The target is cytochrome c: MNKILTLVLTLFGTVLAPTTAWSKDDPAAGAQLYTVHCTACHGANRAGIPPTFPALTDVAKRLQPAQIKEKISKGGGLMPPFSQLSAQEIDNLASYLAK

The starting antibody Fv, with heavy (HC) and light (LC) chains each numbered sequentially: VH: QVQLQQSGAELAKPGASVNLSCKASGYTFTDHYIHWVKQRPGQGLEWIGYIYPDDGLISYNQQFKDKATLTADKSSSTAYMQLSRLTYEDSSVYYCARQYSDPRTFTLYMDVWGTGTTVTVSS VL: DVLMTQIPLSLPVSLGDQASISCRSSQNVIYKLGLIGLEWYLQKPGQSPKLLIYKASNRFSGVPDRFSGSGSGTDFTLKISRVEAEDLGVYYCFQSLHSPMTFGSGTKLEIK

Every structure here is predicted, and every outcome comes from comparing computed interfaces rather than from measurement.

Problem. What happens when the starting design receives HC Asp55→Tyr, HC Ser101→Thr and LC Met101→Trp?

Solution. The modelled interface deteriorates, and the mutations are dropped. Originally, HC Asp55 forms a salt bridge with target Lys71, while HC Ser101 and LC Met101 rest on target Gly77 and Pro51. Lost charge or added bulk could be responsible, but the variant cannot be placed reliably enough to tell.

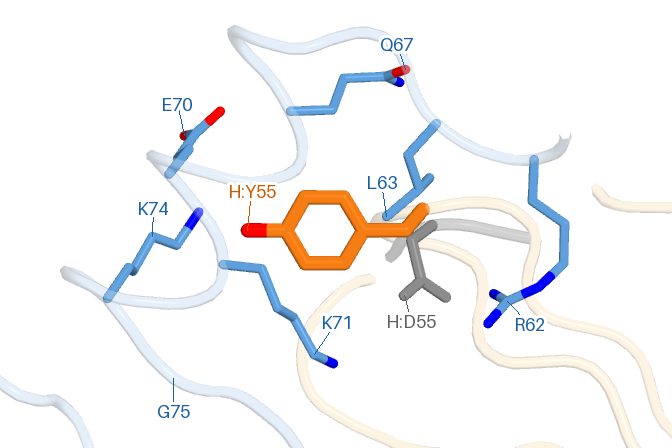
HC Asp55→Tyr near target Arg62, Lys71 and Lys74, with the old side chain gray, the new one orange and target residues blue. Dashes in these pictures mark polar contacts in a single prediction; the discussion ignores those that don't recur across predictions.

Problem. How do HC Pro103→Val, LC Ser99→Thr and LC Met101→Ile fare together?

Solution. They make the modelled interface deteriorate, so the start remains the current lead. HC Val103 adds target Met79 to proline's contacts with Leu78 and Pro80. LC Thr99 shifts from target Pro51 to Pro50, making a backbone hydrogen bond, and LC Ile101 stays on Pro51. Losses elsewhere may outweigh the gains: HC Tyr33 and HC Tyr52 stop packing against target Gly77, and LC Leu97 loses its backbone hydrogen bond to target Thr52.

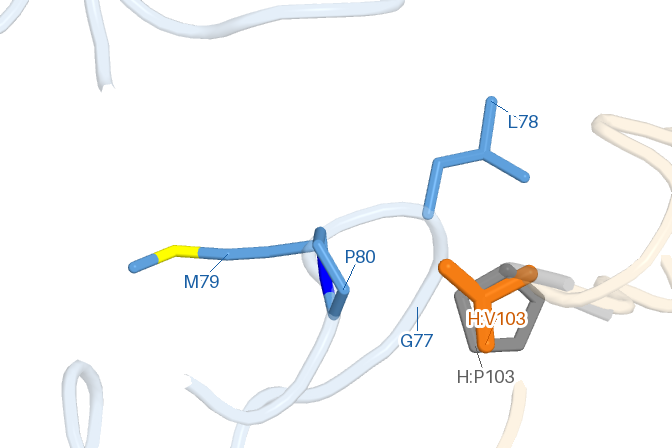
HC Pro103→Val beside target Leu78, Met79 and Pro80.

Problem. What about HC Tyr52→Phe, HC Thr107→Gln and LC Ser99→Leu?

Solution. The modelled interface is essentially unchanged, and the current lead stays. Lacking the hydroxyl, HC Phe52 still covers target Gly76 and Gly77 but loses the hydrogen bond to Gly77's backbone. LC Leu99 reaches target Pro50 as well as Pro51, while HC 107 remains peripheral. A new hydrogen bond from HC Tyr33 to target Leu78's backbone may help offset the lost links from HC Asp54 to target Lys74 and from LC Leu97 to target Thr52.

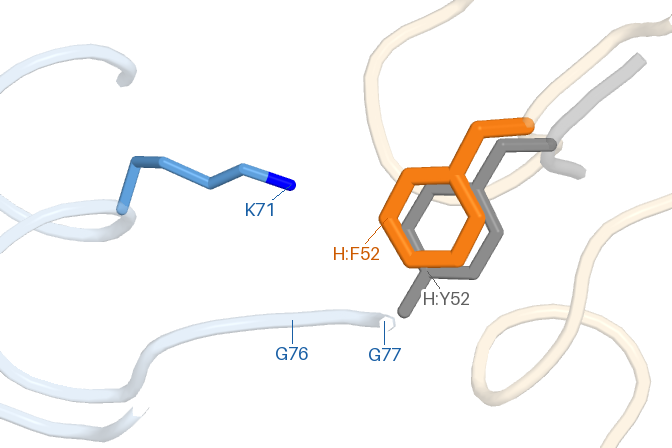
HC Tyr52→Phe with target Lys71, Gly76 and Gly77.

Problem. This round combines HC Asp55→Thr, HC Phe106→Ser and LC Leu33→Pro. What follows?

Solution. The modelled interface deteriorates sharply, and none is kept. The mutations remove the charge facing target Lys71 and the ring lying against target Phe53, and put a backbone-restricting proline into CDR-L1. Any of these might hurt, but no dependable binding geometry emerges.

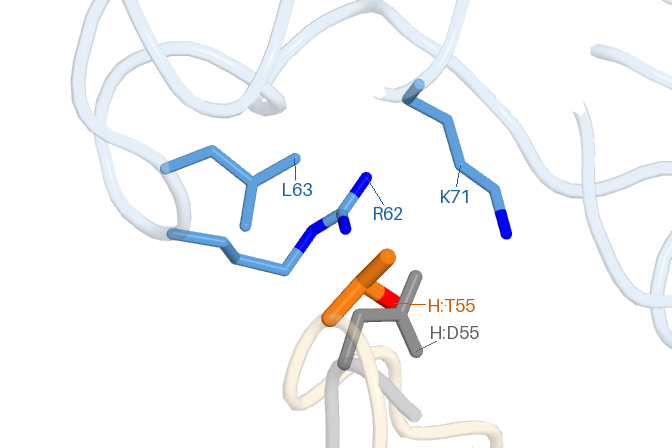
HC Asp55→Thr near target Arg62, Leu63 and Lys71.

Problem. What does LC Leu33→Asn do alone?

Solution. The modelled interface deteriorates, so leucine stays. It only brushes target Ala40 and Cys41, but asparagine finds no lasting contact at all. Elsewhere, HC Asp55 gains a salt bridge to target Arg62, and LC Leu97 loses its bond to target Thr52. A polar group without a partner plausibly offers little here.

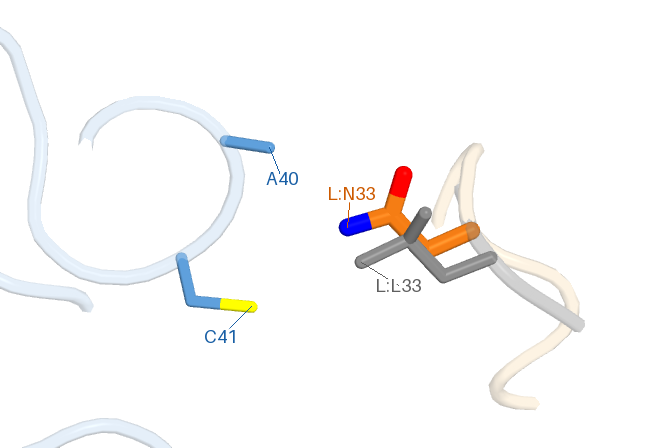
LC Leu33→Asn beside target Ala40 and Cys41.

Problem. Suppose LC Leu33→Asn comes with HC Tyr50→Val and HC Phe106→Ile. What then?

Solution. The modelled interface improves, and this variant becomes the current lead. HC Val50 keeps tyrosine's contact with target Pro51 without its hydrogen bond, and HC Ser59 joins it there. HC Ile106 largely withdraws from target Phe53, while LC Asn33 now settles against both Phe53 and Ala40. LC Tyr31 moves its hydrogen bond from the backbone of target Ala40 to that of Cys41, and LC Ser96 and LC Leu97 lose theirs to target Thr52. The smaller HC side chains may let CDR-L1 reseat, though their separate roles are unknown.

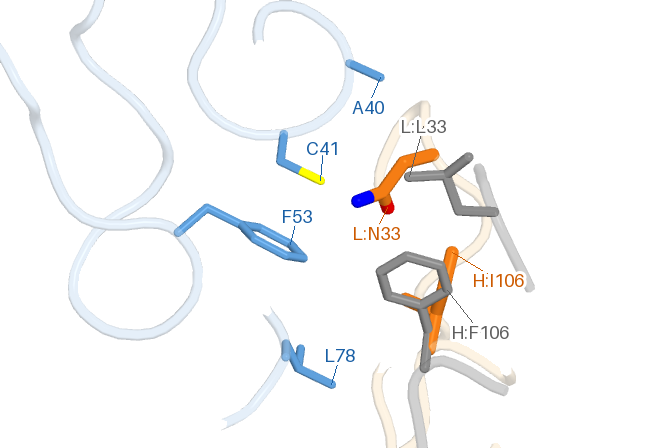
LC Leu33→Asn and HC Phe106→Ile with target Ala40, Cys41, Phe53 and Leu78.

Problem. How does this new lead respond to LC Leu97→Gln?

Solution. Its modelled interface deteriorates severely, and the mutation is discarded. LC Leu97 lies against target Ile49, a pairing of hydrophobic side chains. A polar amide probably suits that surface poorly, although the variant's placement is too uncertain to show new contacts.

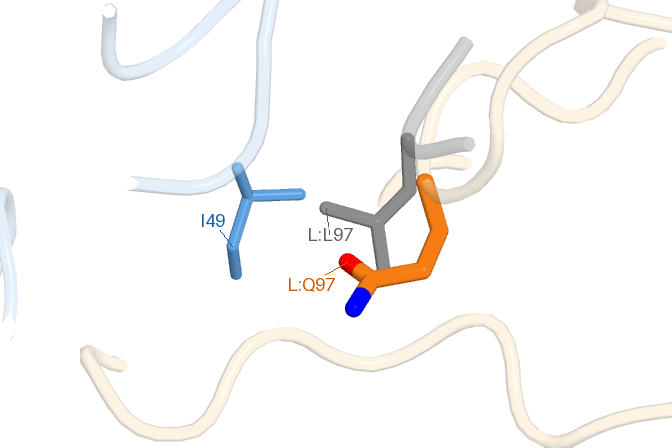
LC Leu97→Gln next to target Ile49.

Problem. What is the effect of HC Ser101→Ile in CDR-H3?

Solution. The modelled interface deteriorates greatly, so serine is retained. Serine sits against target Gly77, and isoleucine touches Leu78 too. However, HC Tyr33 leaves target Gly77 and HC Pro103 leaves target Met79, suggesting that a branched side chain so near the target's backbone displaces its neighbours.

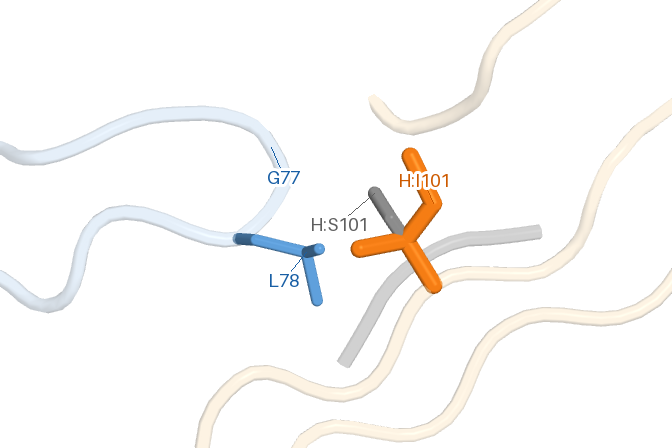
HC Ser101→Ile beside target Gly77 and Leu78.

Problem. Where do HC Leu57→Asp, HC Leu108→Ile and LC Leu35→Ala take the design?

Solution. The modelled interface deteriorates steeply, and the current lead stands. HC Asp57 gives up leucine's contact with target Pro54, whereas HC Ile108 and LC Ala35 still reach target Leu78 and Phe53. HC Val50 comes off target Pro51 and HC Tyr52 off Gly77, even as CDR-L3 regains its bonds to target Thr52. A charge facing nonpolar Pro54 is a reasonable suspect, but this round does not isolate it.

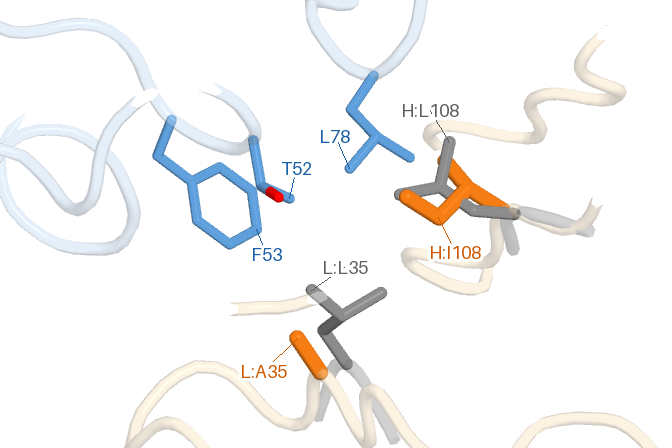
HC Leu108→Ile and LC Leu35→Ala with target Thr52, Phe53 and Leu78.

Problem. What should we expect from HC Ser101→Gly?

Solution. With glycine the modelled interface deteriorates, and serine again stays. Glycine only grazes target Gly77 and Leu78, and HC Tyr33 and HC Tyr52 lose their packing on the target's Gly76–Gly77 stretch. Taken with isoleucine, this suggests that the site prefers a small side chain to either a bulky one or none.

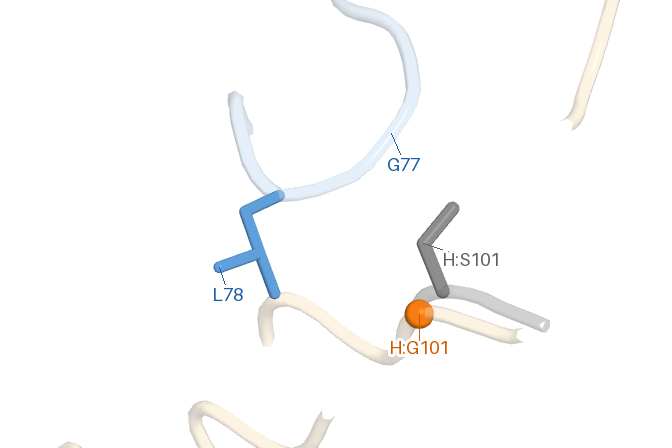
HC Ser101→Gly beside target Gly77 and Leu78.

Problem. What comes of LC His98→Tyr?

Solution. The modelled interface holds roughly steady, and the mutation is not adopted. Tyrosine leans on target Ile49, which histidine hardly reaches, and LC Leu35 picks up target Leu78. Extra contact does not necessarily bring a predicted benefit.

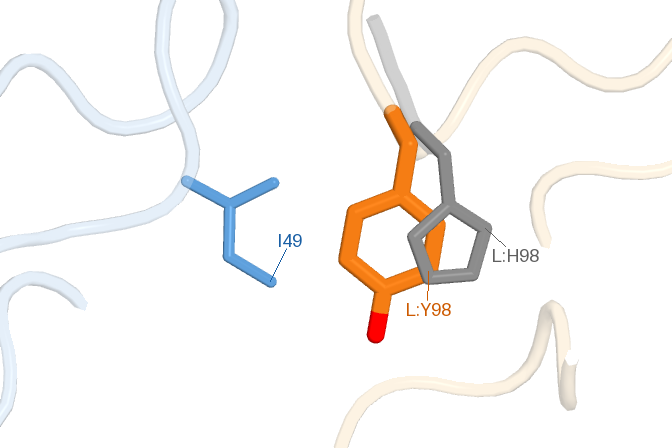
LC His98→Tyr next to target Ile49.

Problem. How does the current lead take HC Asp55→Tyr, HC Asp102→Asn and HC Pro103→Leu?

Solution. The modelled interface deteriorates drastically, and all are set aside. In the lead, HC Asp55 pairs with target Lys71, HC Asp102 skims target Leu78, and HC Pro103 spans target Leu78 to Pro80. Removing negative charges or proline's rigidity could matter, but the variant yields no trustworthy arrangement to inspect.

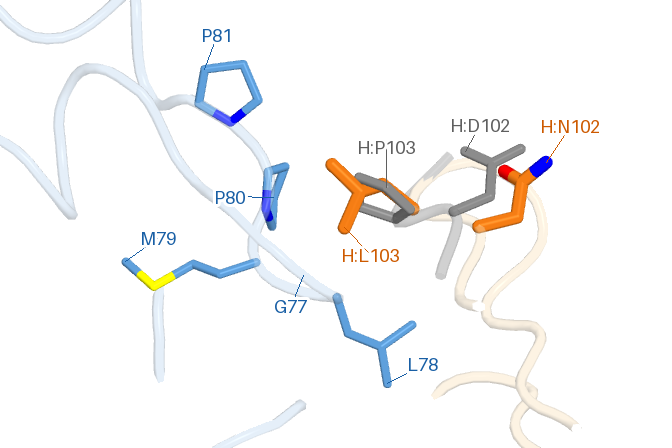
HC Pro103→Leu and HC Asp102→Asn along target Gly77 to Pro81.

Problem. What happens with HC Leu108→Lys?

Solution. The modelled interface improves, making this the current lead. Lysine preserves leucine's contact with target Leu78 and extends to Thr52, although HC Tyr33 and HC Tyr52 stop packing against target Gly77. No salt bridge appears for the lysine, so the benefit may come from a long, flexible chain that packs while leaving its charged tip solvated.

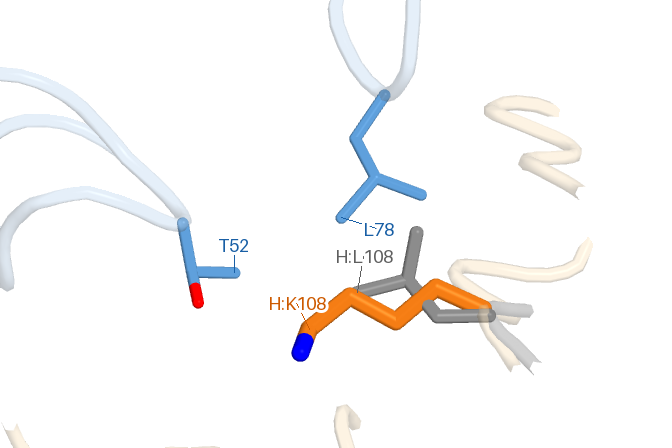
HC Leu108→Lys with target Thr52 and Leu78.

Problem. What does HC Asp55→Tyr do by itself?

Solution. It causes the modelled interface to deteriorate, so aspartate remains. Aspartate forms salt bridges with target Arg62 and Lys71, whereas tyrosine merely lies against Leu63 and Lys71. Neighbouring HC Asp54 also loses its bridge to Lys71. This basic patch appears to favor complementary charge over aromatic bulk.

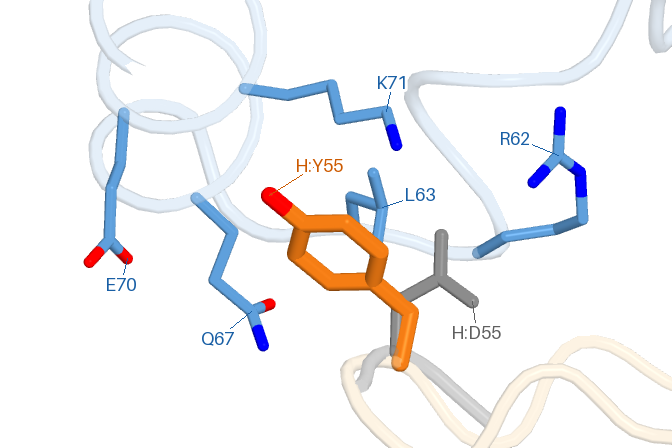
HC Asp55→Tyr among target Arg62, Leu63 and Lys71.

Problem. What results from HC Lys108→Phe, LC Asn33→Leu and LC Ser99→Phe?

Solution. The modelled interface deteriorates heavily, and the current lead is kept. HC Phe108 touches the same residues as lysine, and LC Phe99 firms up a faint contact with target Pro51. LC Leu33 holds target Ala40 but loses Phe53, while LC Tyr31 detaches from target Cys41 and LC Leu97 from Ile49. Disturbed LC seating may outweigh new HC contacts with target Arg62 and Phe53, but no single mutation can be blamed.

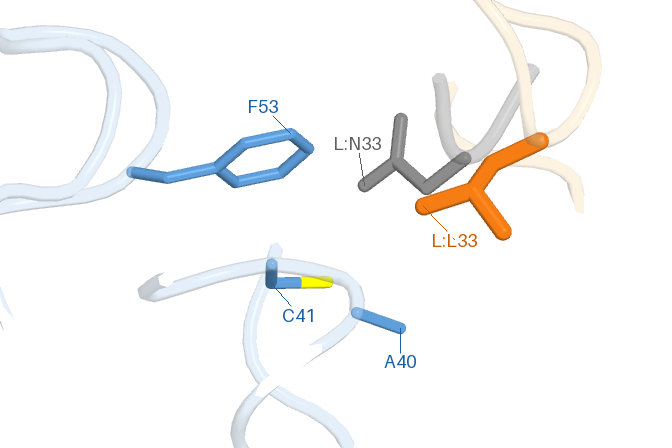
LC Asn33→Leu near target Ala40, Cys41 and Phe53.

The best design overall, whose modelled interface improves greatly on the start and is confidently predicted, carries HC Tyr50→Val, HC Phe106→Ile, HC Leu108→Lys and LC Leu33→Asn: VH: QVQLQQSGAELAKPGASVNLSCKASGYTFTDHYIHWVKQRPGQGLEWIGVIYPDDGLISYNQQFKDKATLTADKSSSTAYMQLSRLTYEDSSVYYCARQYSDPRTITKYMDVWGTGTTVTVSS VL: DVLMTQIPLSLPVSLGDQASISCRSSQNVIYKNGLIGLEWYLQKPGQSPKLLIYKASNRFSGVPDRFSGSGSGTDFTLKISRVEAEDLGVYYCFQSLHSPMTFGSGTKLEIK

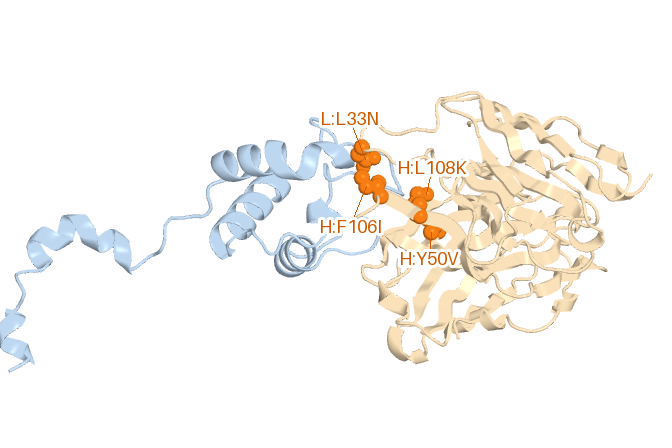
The final complex, with the target pale blue, the binder pale orange and the mutated side chains as orange spheres.

What, then, does this target want? The predictions favor acidic side chains at HC 54 and HC 55, facing the target's Arg62 and Lys71 patch. Along target Gly76 to Pro80, they favor an aromatic ring at HC 52, a small serine at HC 101, probably proline at HC 103, and a flexible lysine at HC 108 that spans target Leu78 and Thr52.

Target Ile49 to Pro54 is met mainly by nonpolar side chains: LC Leu97, LC Leu35, LC Met101, HC Val50 and HC Leu57. LC Tyr31 and LC Asn33 cover target Cys41 and Ala40, with the asparagine favored only alongside the smaller residues at HC 50 and HC 106.

The predictions argue against trading the charge at HC 55 for bulk, making LC 97 polar, and enlarging or removing the side chain at HC 101. They also caution against judging a mutation by its own new contacts, since its neighbours may lose theirs.